The target is a beta-lactamase hydrolase domain-containing protein from Stutzerimonas nitrititolerans, possibly just one domain of it. The site is an exposed strand flanked by two helical stretches.

Target sequence: MDIPIVRHDDAFATTGQLCLHDLDRVVAAGFRSILCNRPDGEGGAEQPGSEALSVRAEQLGLAFAYLPIPSVDVGEDEVRAFARVLELLPKPVLAFCRTGRRSSRLHERYLADFTSYAAPRVQESAC

Starting binder, a 64-residue minibinder: QEEEEEREEFRRMLRRMLRRMRRRGPVEYREEENGYIIRAEGENPEYTIYFSGNPDYFVMIRRQ

The predicted pose of the binder on its target:
Amino acid sequence: MDIPIVRHDDAFATTGQLCLHDLDRVVAAGFRSILCNRPDGEGGAEQPGSEALSVRAEQLGLAFAYLPIPSVDVGEDEVRAFARVLELLPKPVLAFCRTGRRSSRLHERYLADFTSYAAPRVQESAC
Amino acid sequence: QEEEEEREEFRRMLRRMLRRMRRRGPVEYREEENGYIIRAEGENPEYTIYFSGNPDYFVMIRRQ
């Protein structure tokens, strides 16, 4: 299945729901990690479970993370968790939810919150 | 109720993943400040799993 992949930068891309058989193509495309942002059960019985995807990822040598995000209105704790997850995952990372929108929003919030704060010479705590 | 059921399923999934690691050898755990992250790692592990409960997530990384 050809699922559109949106590359945000050299380290991070997003897509819609991945199925077990898609993971071979994820490897072939050069990704080292998969991040599942879609909560298990959201799409009913047809949605592949995060655990089953993690087992397939392991078989293929991919790192796998599950950080369920229920809506595009992402909270500060979720963005903080996303930052920790990205720190751990080998790059490049392919993240997904149903359509990719939630995963893209997480990354947008991460860039806004962490890239401006992680300034090389300016500390945000310097109020 | 749905949130409680989802948390229970998440915990069951974590226990299964942890059992898979323990079949390869003893596993060490590490807790972190923002909730628990259990770093599960054997003496010669094939992978490391990090867990959190605030918010719920896991990360599985292959080690070599």

The target strand runs from Ala63 to Leu67, with Glu51, Ser54 and Glu58 on one flank and Ala81, Arg84, Val85 and Leu88 on the other. The binder lays its fourth strand alongside it. Every structure and binding effect here is inferred by computation, not observed in an experiment. Each step edits the incumbent, the best binder so far, and edits carry forward only if their variant replaces it.

## Step 1: Positions 17 and 58

Met17 to Gln comes with Phe58 to Tyr. Met17, in the binder's helix, grazes target Glu51 and Ser54. Phe58, on the fourth strand, rests against target Ser54, Phe64 and Tyr66, and shares a backbone hydrogen bond with Tyr66.

Against the target, the variant is predicted to perform worse than the incumbent. Gln17 hydrogen-bonds to Ser54, but Tyr58 loses that residue while keeping its other partners. Binder Met13 also lets go of Glu51, and Met60 of Ser54 and Glu58. One new hydrogen bond apparently cannot make up for looser packing along this flank.

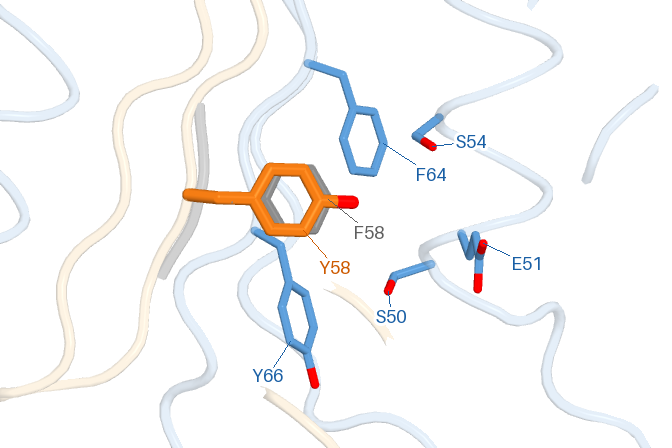
Phe58 to Tyr near target Ser54, Phe64 and Tyr66, with the old side chain gray, the new one orange and target residues blue. Dashes in these pictures mark polar contacts in a single prediction; the discussion ignores those that don't recur across predictions.

## Step 2: Positions 37, 56, 59 and 60

The edits are Ile37 to Leu, Asp56 to Ile, Val59 to Ile and Met60 to Pro. Ile37 has no consistent partner, and loop residue Asp56 only brushes target Tyr66, Leu67 and Pro68. On the fourth strand, Val59 nestles among target Ala65, Val85, Leu88 and Leu89, while Met60 touches Ser54 and Glu58 and pairs its backbone with Phe64.

Swapped into the incumbent, these edits are expected to impair binding severely, and no reliable pose emerges. Proline lacks the amide hydrogen used in strand pairing, making it a natural suspect, though four simultaneous edits leave the cause open.

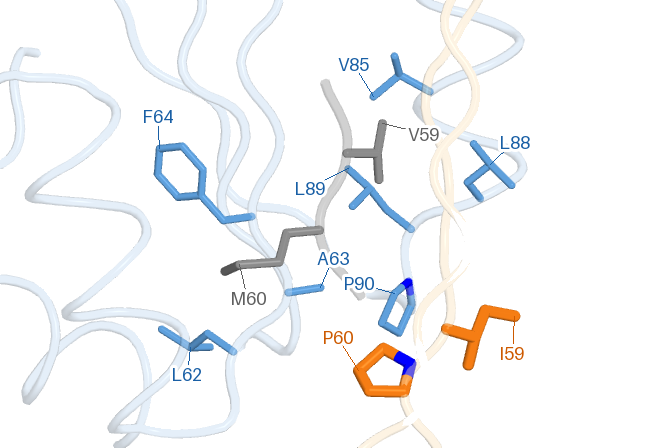
Val59 to Ile and Met60 to Pro, overlaid on the earlier pose near target Phe64, Val85 and Leu88.

## Step 3: Positions 59 and 61

Val59 to Glu and Ile61 to Ser alter one face of the fourth strand. Both original residues touch target Leu88, and Val59 also reaches Ala65, Val85 and Leu89.

This sequence is predicted to bind far more loosely, with no dependable placement. Putting a carboxylate against a hydrophobic patch is probably costly, and serine offers that patch little cover.

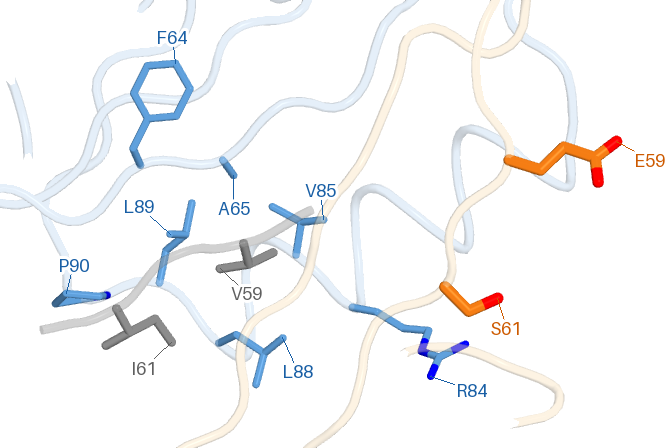
Val59 to Glu and Ile61 to Ser, overlaid on the earlier pose near target Ala65, Val85 and Leu88.

## Step 4: Positions 17 and 32

Met17 to Lys is paired with Glu32 to Tyr. Met17 lightly touches target Glu51 and Ser54, and loop residue Glu32 forms a salt bridge with target Arg84.

The modelled variant performs far worse than the incumbent, and its position is uncertain. Tyrosine cannot preserve the salt bridge, and a lysine near acidic Glu51 evidently brings no rescue. Either edit could be responsible.

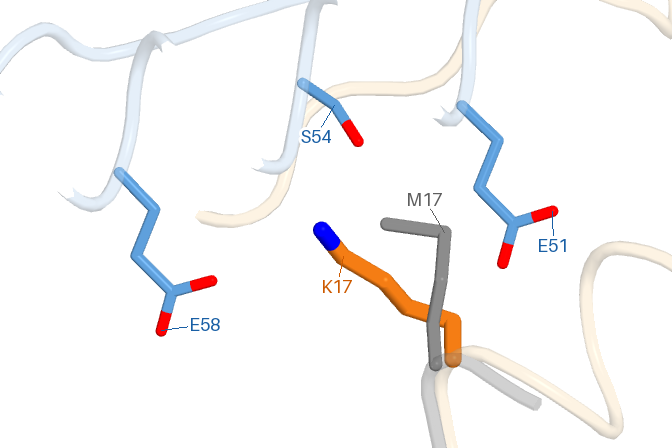
Met17 to Lys, overlaid on the earlier pose beside target Glu51, Ser54 and Glu58.

## Step 5: Positions 10 and 57

Phe10 to Gln and Tyr57 to Asn replace aromatic rings with amides. Phe10, in the helix, leans on target Tyr66, while Tyr57, on the fourth strand, covers target Leu67, Ala81 and Val85.

Together the edits sharply impair predicted binding, leaving no trustworthy complex. The likely cost is lost nonpolar contact on both sides of the paired strands.

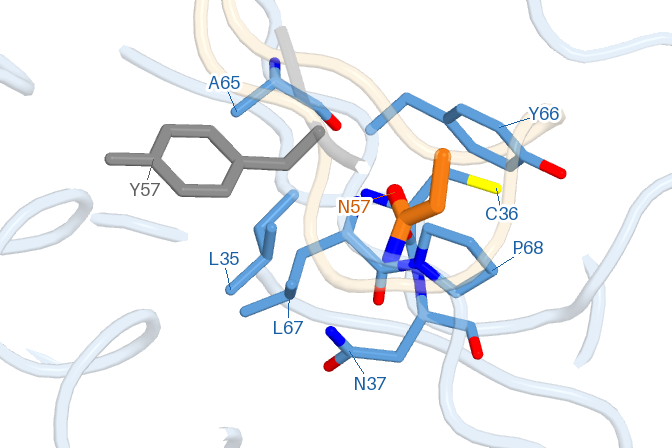
Tyr57 to Asn, overlaid on the earlier pose near target Tyr66, Leu67 and Pro68.

## Step 6: Position 17

Met17 to Gln now appears alone, at that marginal contact with target Glu51 and Ser54.

The sequence is expected to bind much more loosely, and it cannot be placed reliably. So small a contact does not explain the drop, nor why the same edit fares less badly alongside Tyr58 in step 1. Methionine may help seat the binder's helix, but that is conjecture.

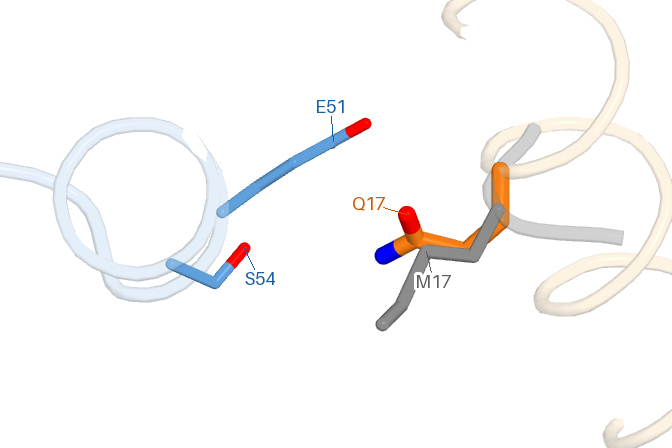
Met17 to Gln beside target Glu51 and Ser54.

## Step 7: Positions 50 and 58

Tyr50 to Arg accompanies Phe58 to Leu. Tyr50, on the third strand, lies against target Leu88, and Phe58 spans target Ser54, Phe64 and Tyr66.

The variant is computed to perform far worse than the incumbent, without a convincing pose. Leucine may fill the space between the target's rings poorly, while arginine brings charge to a nonpolar contact. Their effects cannot be separated.

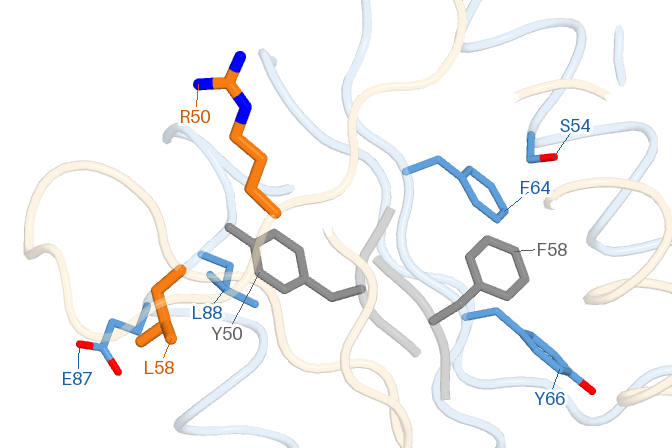
Phe58 to Leu and Tyr50 to Arg, overlaid on the earlier pose near target Phe64, Tyr66 and Leu88.

## Step 8: Position 10

Phe10 to Ile changes only the helix residue that meets target Tyr66.

The edit is predicted to impair binding, and the pose becomes uncertain. Isoleucine is still hydrophobic, so the contact seems to depend on the ring's reach or flat shape. That would also fit the result with glutamine in step 5.

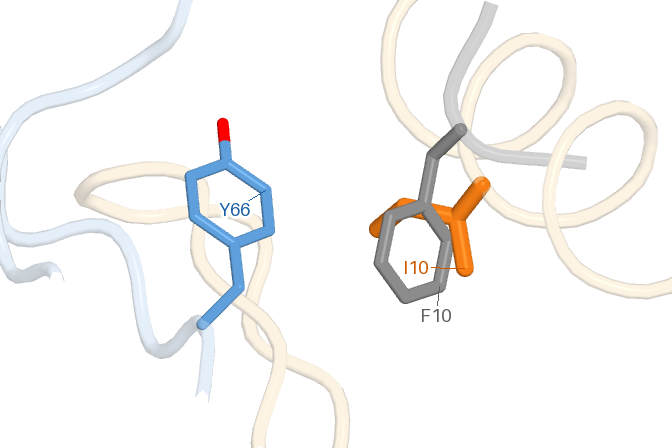
Phe10 to Ile, overlaid on the earlier pose beside target Tyr66.

## Step 9: Positions 13 and 16

Met13 to Thr and Arg16 to His both sit in the helix. Met13 touches target Glu51 and Tyr66, and Arg16 lies along Glu51, forming a salt bridge.

The sequence is predicted to bind more loosely, with no settled placement. Both replacements are shorter and histidine is mostly neutral, so they plausibly weaken the helix's hold on the target.

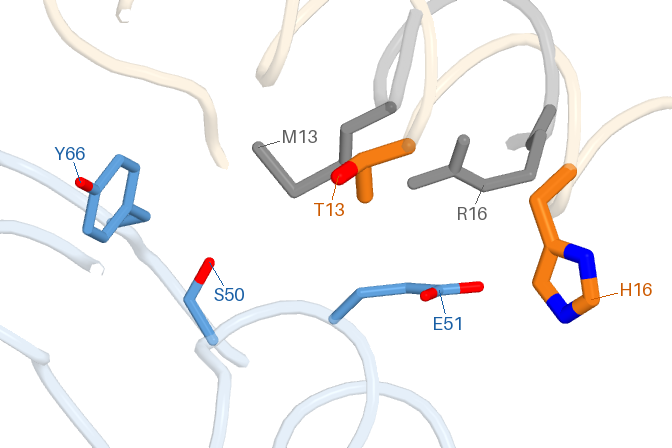
Met13 to Thr and Arg16 to His near target Ser50, Glu51 and Tyr66.

## Step 10: Position 47

Tyr47 to Lys replaces a third-strand ring that rests on target Glu58.

Despite the complementary charge, the variant is expected to perform far worse than the incumbent, and no reliable pose is found. The ring's packing, against the target or within the binder, probably matters more than an exposed ion pair.

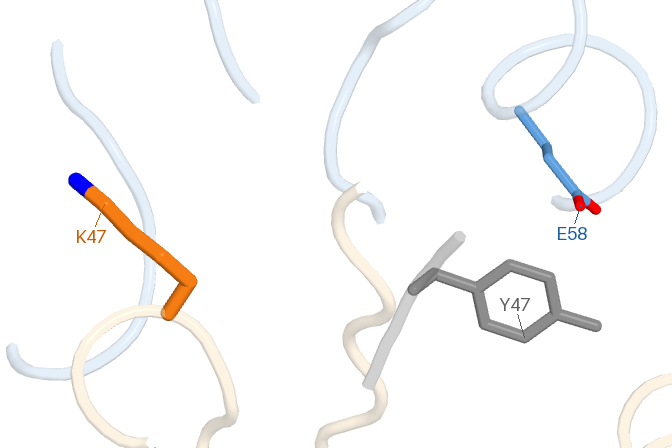
Tyr47 to Lys, overlaid on the earlier pose beside target Glu58.

## Step 11: Positions 50 and 57

Tyr50 to Lys joins Tyr57 to Asn. Between them, these tyrosines cover target Leu88, Leu67, Ala81 and Val85.

The swap greatly impairs modelled binding and leaves the placement in doubt. As in steps 5 and 7, stripping rings from this hydrophobic flank seems costly, though neither position is tested alone.

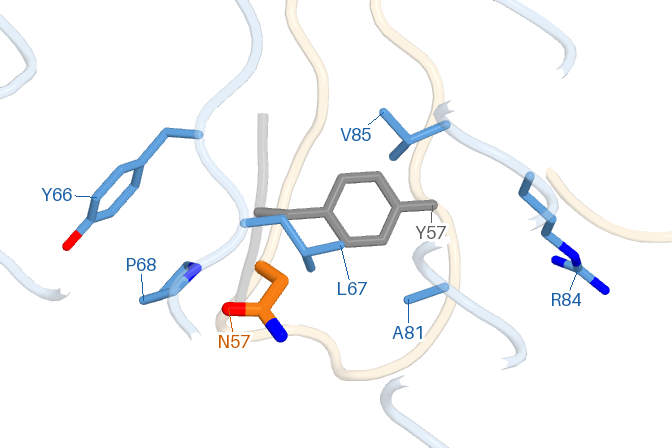
Tyr57 to Asn near target Leu67, Ala81 and Val85.

## Step 12: Positions 47 and 58

Tyr47 to Glu is combined with Phe58 to Leu. Tyr47 meets target Glu58, while binder Phe58 meets target Ser54, Phe64 and Tyr66.

Predicted binding is far looser, again without a credible pose. Glu47 could repel Glu58, but lysine also fares badly here, so loss of the ring is the more general explanation. Leu58 may add to the damage.

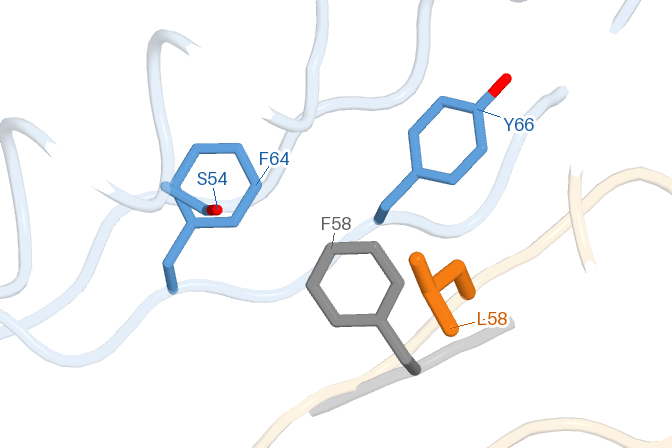
Phe58 to Leu, overlaid on the earlier pose near target Ser54, Phe64 and Tyr66.

## Step 13: Positions 29 and 48

Tyr29 to Val lies on the first strand and Thr48 to Val on the third. Neither original residue makes sustained contact with the target.

The variant is predicted to perform better and becomes the incumbent. Neither valine engages the target, so contacts do not explain the gain. Valine suits strands and may steady the binder's sheet.

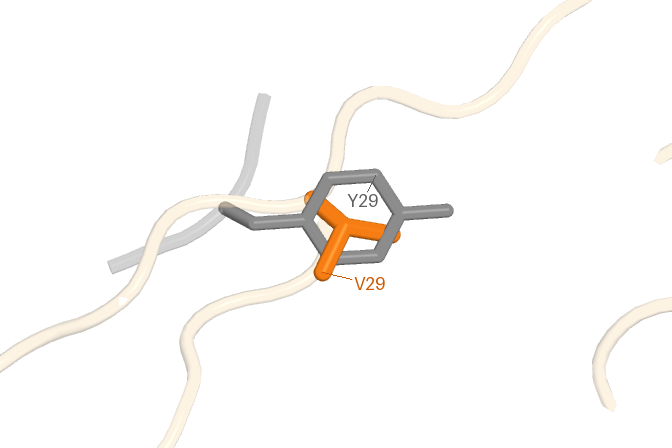
Tyr29 to Val, with no target residue close enough to be drawn.

## Step 14: Positions 45 and 54

Pro45 to Phe, on the third strand, comes with Asn54 to Lys, in a loop. Neither original residue has a regular partner on the target.

Swapped into the incumbent, the pair boosts predicted binding, and both are kept. Phe45 settles against target Glu58, Lys54 reaches target Asp77, and binder Met60 picks up target Ala57. The interface widens at both ends, which presumably outweighs binder Glu43 now sitting close to the like-charged Glu58.

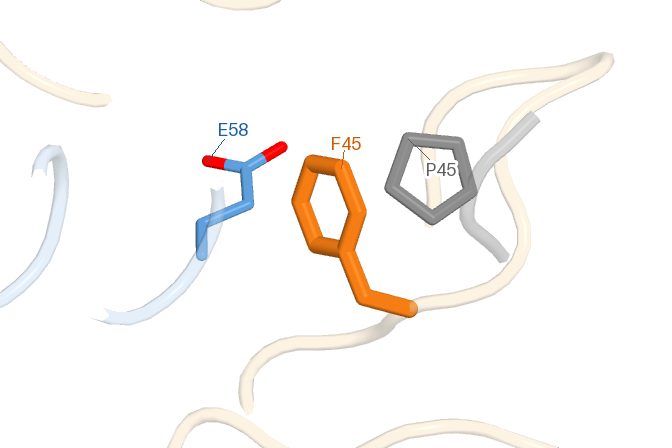
Pro45 to Phe beside target Glu58, with the old binder overlaid on the new pose.

## Step 15: Position 61

Ile61 to Arg edits the end of the fourth strand. In the current incumbent, Ile61 only skims target Ala63, Leu88, Leu89 and Pro90.

The sequence is expected to bind more tightly and takes over as incumbent. Arg61 lies against Leu88 and hydrogen-bonds to its backbone, while binder Tyr47 gains a hydrogen bond to target Ser54. Arginine likely suits this rim because it combines a nonpolar stem with a polar tip, a reach that the serine of step 3 lacks.

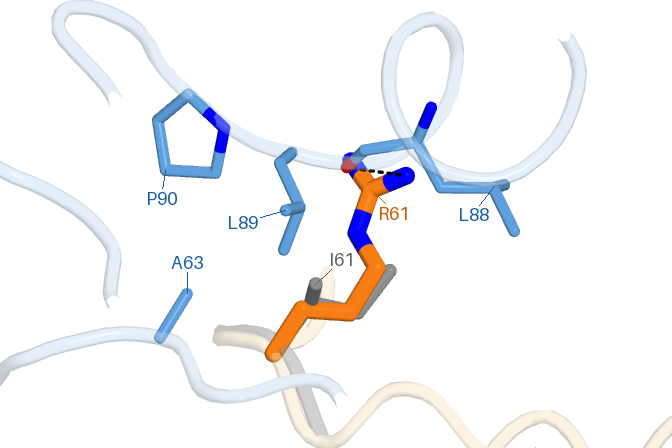
Ile61 to Arg near target Ala63, Leu88, Leu89 and Pro90.

## Step 16: Positions 43, 52, 57 and 60

The edits are Glu43 to Ser, Ser52 to Asp, Tyr57 to Phe and Met60 to Leu. In the loops, Glu43 sits near target Glu58 and Ser52 has no steady partner. Tyr57 covers target Leu67, Ala81 and Val85, while Met60 touches target Ala57 and Glu58 and pairs with Phe64.

The variant is computed to outperform the incumbent, and all four edits stay. Ser43 hydrogen-bonds to Glu58, Asp52 remains unengaged, and Phe57 adds target Arg84. Leu60 keeps the backbone pairing and fits against Ser54, Glu58 and Phe64. Binder Phe45 extends to target Gly61 and Leu62, and Tyr47 closes against Ser54.

Meanwhile, binder Met13 loses Glu51, and the salt bridges from binder Arg16 to Glu51 and Arg24 to Glu58 disappear. Relieved repulsion and fuller packing probably compensate, but no single edit can take the credit.

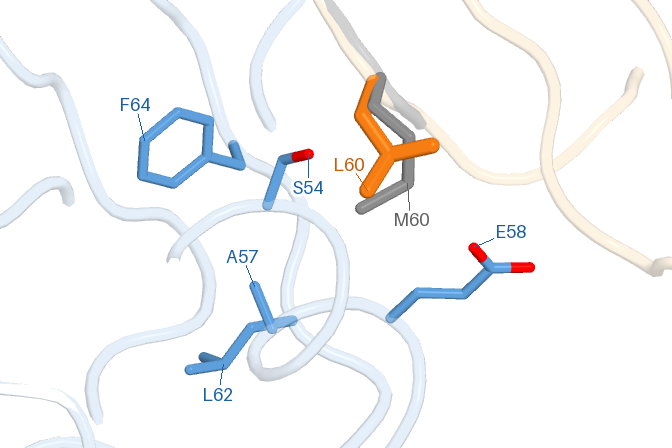
Met60 to Leu near target Ser54, Ala57, Glu58 and Phe64.

## The resulting binder

The best design is that of step 16, which carries every edit from steps 13 through 16. It is predicted to bind far better than the start, with a confidently modelled interface.

Final binder: QEEEEEREEFRRMLRRMLRRMRRRGPVEVREEENGYIIRAEGSNFEYVIYFDGKPDFFVLRRRQ

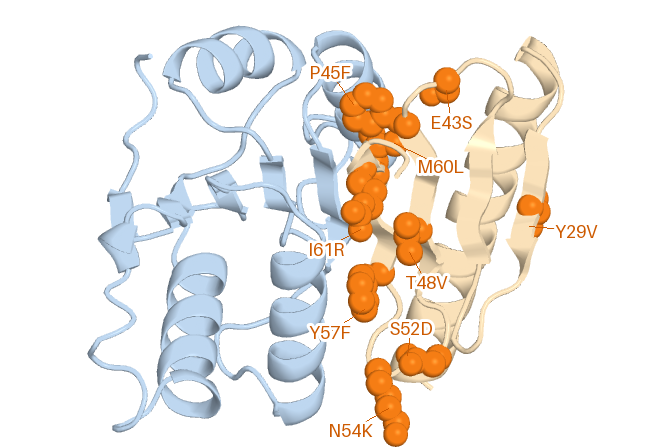
The whole final complex, with the target pale blue, the binder pale orange and side chains that differ from the start as orange spheres.

## What the target wants

The predictions favor a binder strand whose positions 58 and 60 pair with the backbone of target Tyr66 and Phe64, with phenylalanine at 58 and a nonpolar residue such as leucine at 60. Binder Phe10 and Met13 cover Tyr66 from the helix, where Met17 is also best retained and Arg20 supplies the final salt bridge to target Glu51.

On the hydrophobic flank, they favor rings at binder 50 and 57 and valine at 59, covering target Leu67, Ala81, Val85 and Leu88. Lys54 reaches target Asp77 at one rim. Arginine is favored at 61 on the other, although its Leu88 contact is not evident in the final model. Around target Ser54 and Glu58, the preference is for rings at binder 45 and 47 and a neutral hydrogen-bonding residue at 43.

The predictions argue against proline in the pairing strand, charge at 59, and trading interface rings for smaller or charged side chains, even where an opposite charge lies nearby. Many of these preferences rest on grouped edits, and whether any of the designs really binds remains unknown.